The surface we are looking at belongs to a peptidase. It runs from a helix lined with acidic side chains, across neighbouring loops, to a strand bearing an exposed phenylalanine, and it was covered by a helical minibinder of 94 residues. The structures and outcomes I describe were all computed, so take them as likely but unverified predictions.

The target sequence was: MKYGFFDEKELQSPKDPYKSPFPHVVRDELLNLLNRIRREWGKPVLVNSGYRSPEYNATIPGAVPNSYHTKGMAADIRPDDPRLIPEFQDLCLEINADGGVGLYDAFVHVDVRGRHAFWDYRSRK

The binder began as: MYRALLAVANRLMRELRRRLRAGEDFERASAEFEAELAREFEAVERRYRNGAESPAERANIMRFLSLRRRYQLQRARRRWERRRAGLPDLPGDQ

The two are predicted to dock like this:
Amino acid sequence: MKYGFFDEKELQSPKDPYKSPFPHVVRDELLNLLNRIRREWGKPVLVNSGYRSPEYNATIPGAVPNSYHTKGMAADIRPDDPRLIPEFQDLCLEINADGGVGLYDAFVHVDVRGRHAFWDYRSRK
Amino acid sequence: MYRALLAVANRLMRELRRRLRAGEDFERASAEFEAELAREFEAVERRYRNGAESPAERANIMRFLSLRRRYQLQRARRRWERRRAGLPDLPGDQ
Repeated sequence: MKYGFFDEKELQSPKDPYKSPFPHVVRDELLNLLNRIRREWGKPVLVNSGYRSPEYNATIPGAVPNSYHTKGMAADIRPDDPRLIPEFQDLCLEINADGGVGLYDAFVHVDVRGRHAFWDYRSRK
Repeated sequence: MYRALLAVANRLMRELRRRLRAGEDFERASAEFEAELAREFEAVERRYRNGAESPAERANIMRFLSLRRRYQLQRARRRWERRRAGLPDLPGDQ
């Protein structure tokens, strides 16, 4: 099943044995953000992580309890061409100025927390 | 403070884009944009000088807005150059 540009399986990992409680795997606010990013990007957007059950989240090294991923409000995304990561990150900074944006070397975290949050964990800045 | 800075940035960028579409020179228009942005940002920062944001939070906000602005100016320059060359706008140019 697809919700706009995104398949259910990419919005929630098949390794997560606990089904999302949300009708569209993630909250609608996040789905709208992801579809807008994909539409404006005009190329494939890959989801490294979307919804995580609290139980699955506890198995991920470095994941915080009560992560926005466990609330269906966050996704870690990347372009299909890793050479385009800087340009993709710039697009996410523009689009999600009122939510969370976290920059990593290989992906970007976006979320719909309802207030500005920004961090930059890239090794080259 | 962040919402006020973002609102100024968005309004001035929209005004810059309008001036560029009308045929104004990029270097002149962008320089005037930067000067006005600096003035308005100083006024917002002065208004919120006793606000809740720590110096580190303020620096982080300014870094975010600077990265975002750099991207927006790069896109604006590309669109302006294409228009001068008689090329169609790129997708998402609106």

The binder's third helix made most of the contacts, with its first helix alongside. A script chose the edits, always in the binder, and each variant was built on the running best and compared with it.

We began with F64H+Q72N, both on the third helix. F64 had nestled among the target's L93, A97, H116 and F118, while Q72 had hydrogen-bonded to the target's E94. Against the starting design, the prediction was far worse. The variant had no reliable placement on the target, so there were no new contacts to inspect. Histidine may have been too polar for that largely greasy patch, and asparagine too short to reach the glutamate.

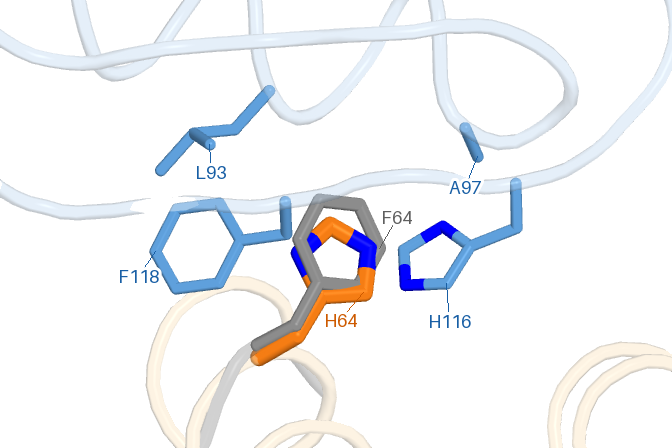
F64H is overlaid on the earlier pose beside target L93, A97, H116 and F118, with the old side chain gray, the new one orange and target residues blue. Only one of the repeated predictions is pictured each time, with dashes for its possible hydrogen bonds; a bond that most other predictions lack is treated as absent in the text.

R3L+L6F took us to the first helix, where R3 had formed a salt bridge with the target's D98 and L6 had rested on its A97. For this variant, the interface was predicted to bind far worse, and no convincing arrangement emerged. Leucine cannot pair with a carboxylate, and phenylalanine may have crowded the target's loop. Either could have been responsible.

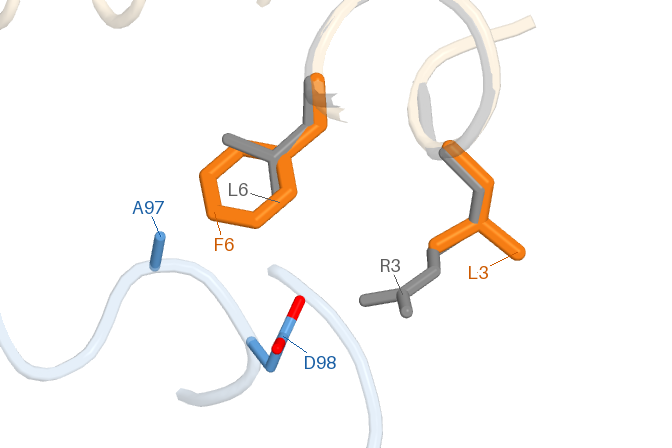
L6F and R3L are overlaid on the earlier pose near target A97 and D98.

Next came R3Q+Q74R, replacing the same partner of the target's D98 and a third-helix glutamine that had no lasting contact. Judged against the running best, the predicted hold was firmer, and both edits were carried forward. Q3 kept a hydrogen bond to D98, and R74 formed a salt bridge with the target's D90. Meanwhile, the binder's R68 took over from R75 in pairing with the target's E94. An added positive charge facing an acidic helix is a plausible explanation, though the two edits were not tested apart.

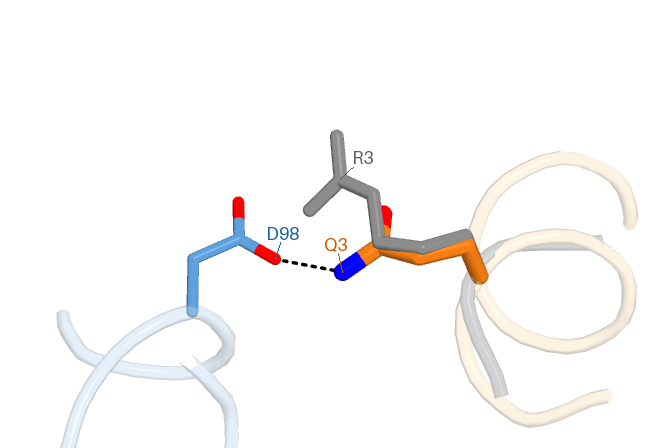
R3Q is shown beside target D98.

In F64M+L67R, the edits fell on the central phenylalanine and on L67, which had lain against the target's L93 and F118. This pair scored as far worse in predicted binding, with no dependable pose. Methionine is greasy but lacks a flat ring, and arginine would have brought charge onto a hydrophobic surface near the target's own R122. Both could have disturbed the packing.

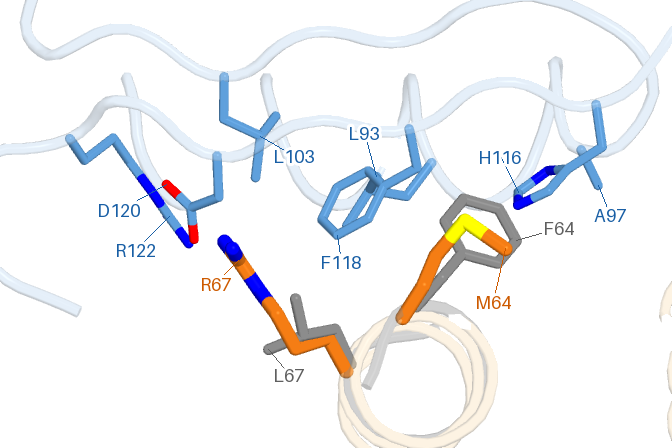
F64M and L67R are overlaid on the earlier pose among target residues including L93, A97, H116, F118 and R122.

F64L+R68F changed that phenylalanine together with R68, which had stretched over the target's L93, E94 and A97 and paired with the charge of E94. The resulting interface was expected to bind far worse, and its position was uncertain. Notice that keeping both side chains hydrophobic did not suffice. Their shapes probably mattered, since leucine offers less surface than phenylalanine, and a rigid ring cannot bend as arginine does.

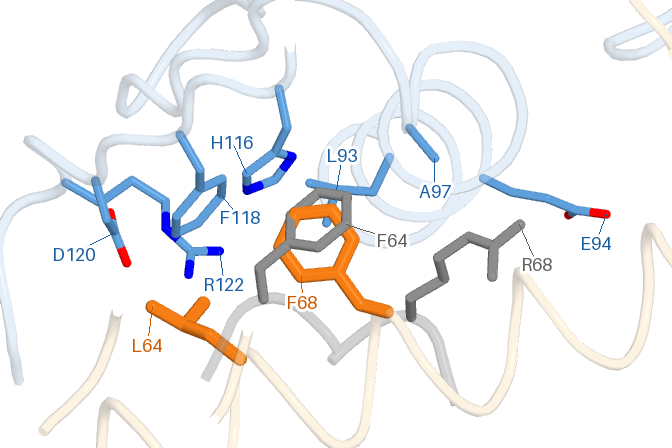
F64L and R68F are shown with target residues including L93, E94, A97, H116 and F118.

Then we had M62L+R79W+G92A. Neither M62 nor R79, on the third helix, had any steady contact, and G92, in the binder's tail, only grazed the target's E40. Compared with the running best, the modelled hold was far looser, with no trustworthy pose. The contacts do not explain this result, although an effect on the binder's own shape is possible.

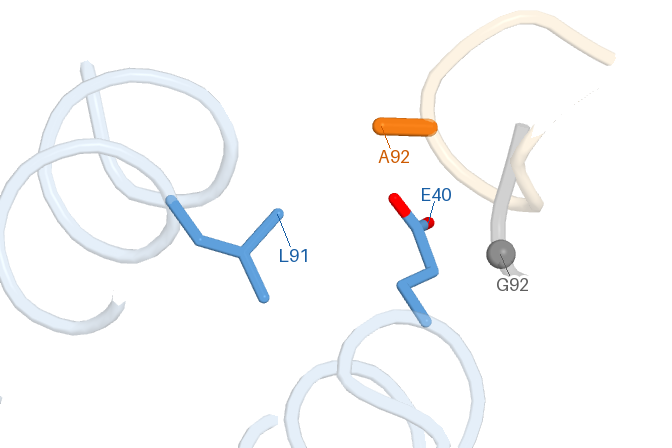
G92A is overlaid on the earlier pose near target E40 and L91.

N60L+F64K+Y71W spanned much of the third helix. N60 had hydrogen-bonded to the backbone of the target's F118, F64 occupied its usual patch, and Y71 had covered the target's D90, L91 and E94. The computed outcome was far worse, and the binder found no clear position. Leucine gave up a hydrogen bond, lysine put charge in a greasy site, and tryptophan added bulk, so there were several suspects.

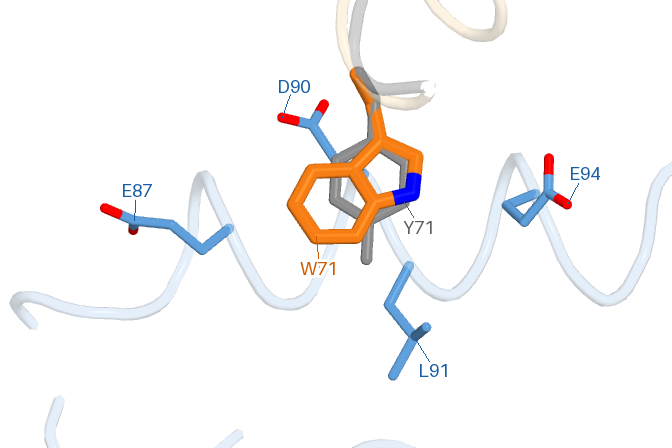
Y71W is overlaid on the earlier pose beside target E87, D90, L91 and E94.

With R68L+Y71F, we returned to the arginine lying across the target's L93, E94 and A97, and to the tyrosine beside it on the acidic helix. This interface was predicted to bind better, and the variant became the running best. L68 touched only E94, while F71 retained the tyrosine's contacts, suggesting that the hydroxyl had been dispensable. The binder's R75 regained its salt bridge with E94, perhaps making up for the missing arginine. But the binder's L6, N60 and Q72 each lost a contact, so the contacts alone do not account for the gain.

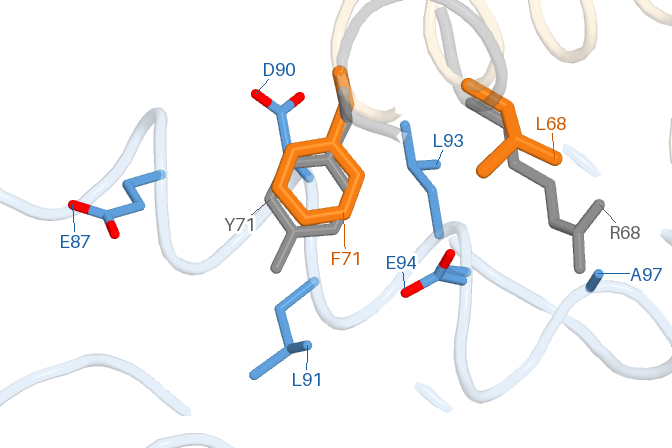
Y71F and R68L are shown against target residues including D90, L91, L93 and E94.

L6F+Q72A altered a leucine that by now only brushed the target's A97 and D98, and the glutamine hydrogen-bonded to its E94. Set against the running best, the expected hold was far looser, and no credible pose remained. This was the second such result involving L6F, which hinted at limited room beside the loop. However, alanine also removed the reach to E94, and neither test isolated L6F.

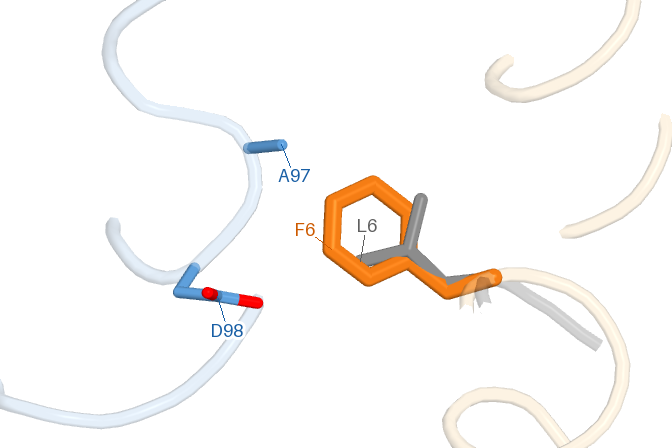
L6F is shown near target A97 and D98.

L68R+F71A+Q72M reworked three neighbours around the target's E94. L68 had leaned on it, Q72 had hydrogen-bonded to it, and F71 had covered it along with the target's D90 and L91. The prediction came out better, and all three edits were kept. The restored R68 now hydrogen-bonded to the backbone of the target's L93 and E94, while lying along both and A97. A71 tucked against D90 and L93, and M72 rested on E94.

Elsewhere, the binder's L6 and N60 recovered their contacts and R17 paired with E94, although L67 lost touch with L93. Perhaps removing the ring let the helix settle so that arginine could reach the backbone. The credit belongs to the combination.

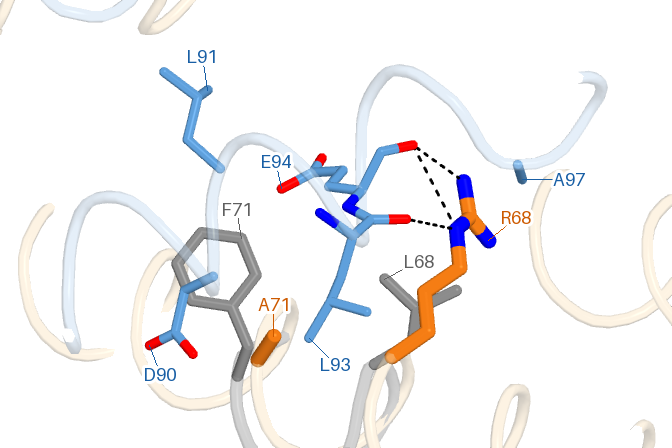
L68R and F71A are shown beside target D90, L91, L93, E94 and A97.

Q3R+R63Q exchanged the glutamine bonded to the target's D98 and an arginine that paired with the target's D120 while sitting near its positively charged R122. Here the interface was predicted to bind about the same, so the running best stayed. R3 restored the salt bridge to D98. Q63 lay on the target's F118, and the binder's N60 and F64 picked up further contacts. Losing both an attraction and a repulsion at position 63 may have roughly cancelled out.

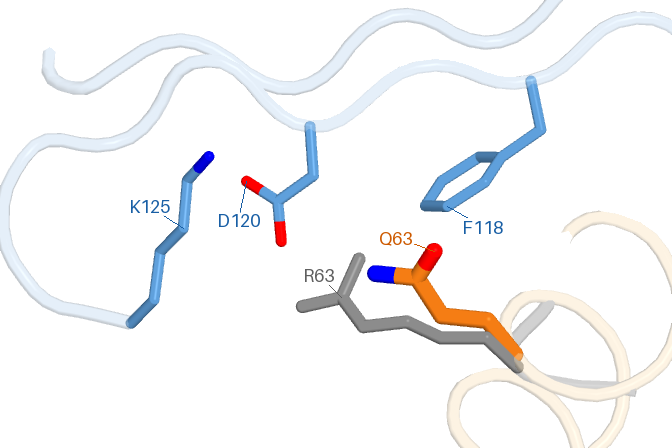
R63Q is shown near target F118, D120 and K125.

Consider now Y2Q+L67Y+P91N. Y2 had hydrogen-bonded to the target's A97 backbone and to H116, against which it also lay. L67 had touched the target's F118, and P91, in the tail, its G42. Relative to the running best, the computed hold was looser. Q2 preserved the tyrosine's contacts, while N91 only skimmed the surface. Y67 reached the target's L103, F118 and D120, hydrogen-bonding to the last, but the binder's N60 and R63 lost their bonds to that strand. The larger ring may have displaced its neighbours, a reminder that new contacts can cost existing ones.

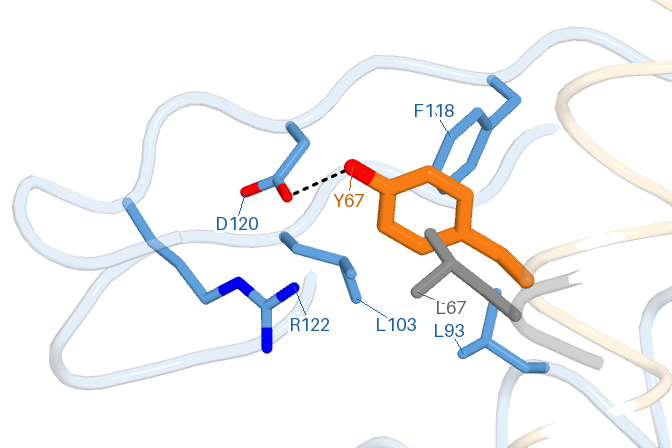
L67Y is shown among target L93, L103, F118, D120 and R122.

R68Y+A71F replaced the arginine gripping the target's backbone at L93 and E94, and the alanine against its D90 and L93. In the calculation this was far worse, leaving no well-defined pose. Phenylalanine at 71 had been acceptable beside L68, so the ring alone is an incomplete explanation. More likely, two rings crowded this spot, or tyrosine could not stand in for the arginine.

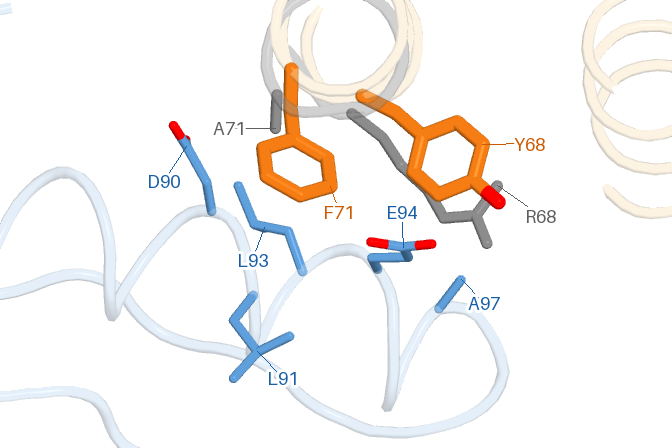
R68Y and A71F are shown with target D90, L91, L93, E94 and A97.

In Q3E+A71L+R78T, Q3 had been bonded to the target's D98, A71 had sat against its D90 and L93, and R78 had formed a salt bridge with its E87. The variant's interface was predicted to bind far worse and could not be placed with confidence. Glutamate facing aspartate would be repulsive, and threonine could not keep the salt bridge. Leucine may also have fitted poorly, though larger residues had occupied position 71 in earlier surroundings.

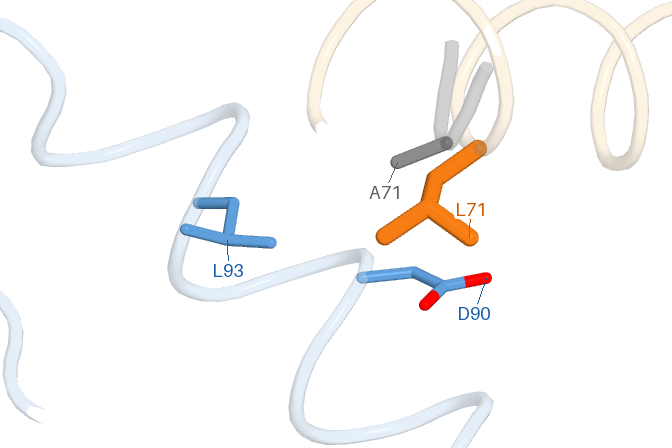
A71L is shown beside target D90 and L93.

A71D+R75N changed that alanine again, along with R75, which had lain over the target's D90 and L91 and paired with its E94. Next to the running best, the predicted hold was far looser. The binder shifted, with D71 pairing with the target's R122, and N75 bonding to the target's P86 backbone and touching E87. The binder's N60 and R63 lost their links to the strand. Adding negative charge and removing positive charge opposite an acidic helix probably encouraged the move.

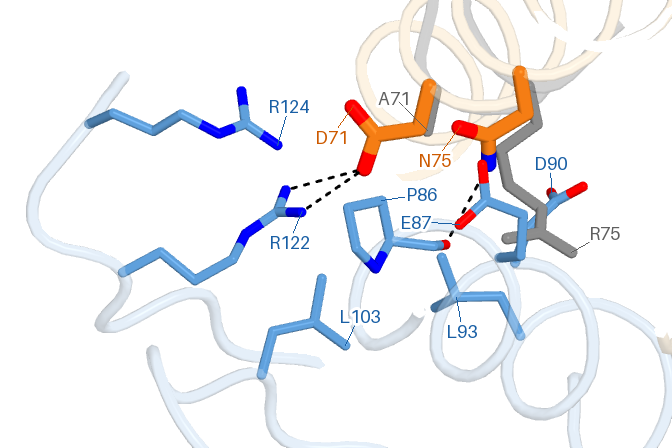
R75N and A71D are shown near target P86, E87, D90, L93 and R122, with the old binder overlaid on the new pose.

R63A+P91I removed the arginine near the target's D120 and R122, and the tail proline that touched its G42. The modelled result was roughly equivalent, and the edits were not kept. A63 made no steady contact, while I91 lay against the target's W41 and E87. The binder's N60 gained packing on F118, and R78 lost its salt bridge to E87. With both glutamine and alanine tolerated, the arginine at 63 appeared to offer little net benefit.

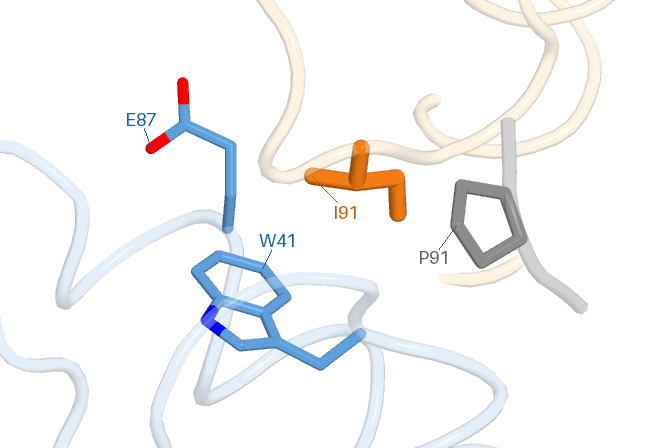
P91I is shown beside target W41 and E87, with the old binder overlaid on the new pose.

R74Y+R78H replaced the arginines paired with the target's D90 and E87, respectively. For this variant, the interface was expected to bind worse. Y74 made only glancing contact with those acids, H78 made no steady contact, and the binder's R75 lost its packing on the target's D90 and L91. The likely cost was the loss of long, positive side chains along the acidic helix, though we cannot divide it between the two.

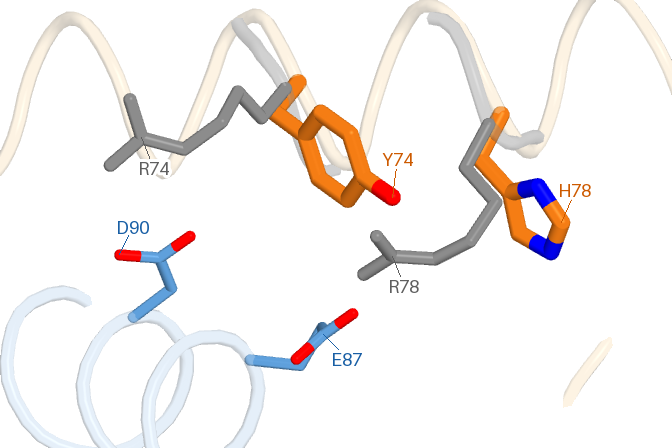
R74Y and R78H are shown near target E87 and D90.

That left the design reached through L68R+F71A+Q72M as the overall best, predicted to bind far better than the start and with a confidently modelled interface. Its net changes were R3Q+Y71A+Q72M+Q74R, since position 68 had returned to arginine.

Its sequence was: MYQALLAVANRLMRELRRRLRAGEDFERASAEFEAELAREFEAVERRYRNGAESPAERANIMRFLSLRRRAMLRRARRRWERRRAGLPDLPGDQ

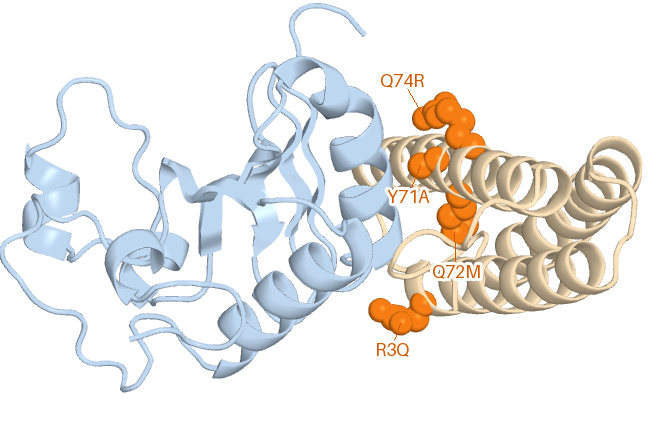
The whole final complex is shown with the target pale blue, the binder pale orange and the side chains that differ from the start as orange spheres.

So what did this target want? The predictions favored a hydrophobic centre, with the binder's F64 on the target's L93, A97, H116 and F118, and L67 beside it. Every variant replacing F64 fared far worse, though each carried other edits too. Along the target's acidic helix, they favored arginines at binder positions 74, 75 and 78, facing D90, E94 and E87. They also favored R68 reaching the target's backbone, in combination with a small A71 and a long, flexible M72.

Around the edges, the favored design kept the binder's Y2 against the target's H116, L6 against A97, R17 paired with E94, and N60 bonded to the F118 backbone. Glutamine or arginine suited position 3, opposite the target's D98, while position 63 seemed forgiving. With the caution that edits came in groups, the predictions argued against aromatic rings at binder positions 6 and 68, charge or extra bulk at 67, short side chains at 72, and acidic residues at 3 or 71, where the target already presented negative charge.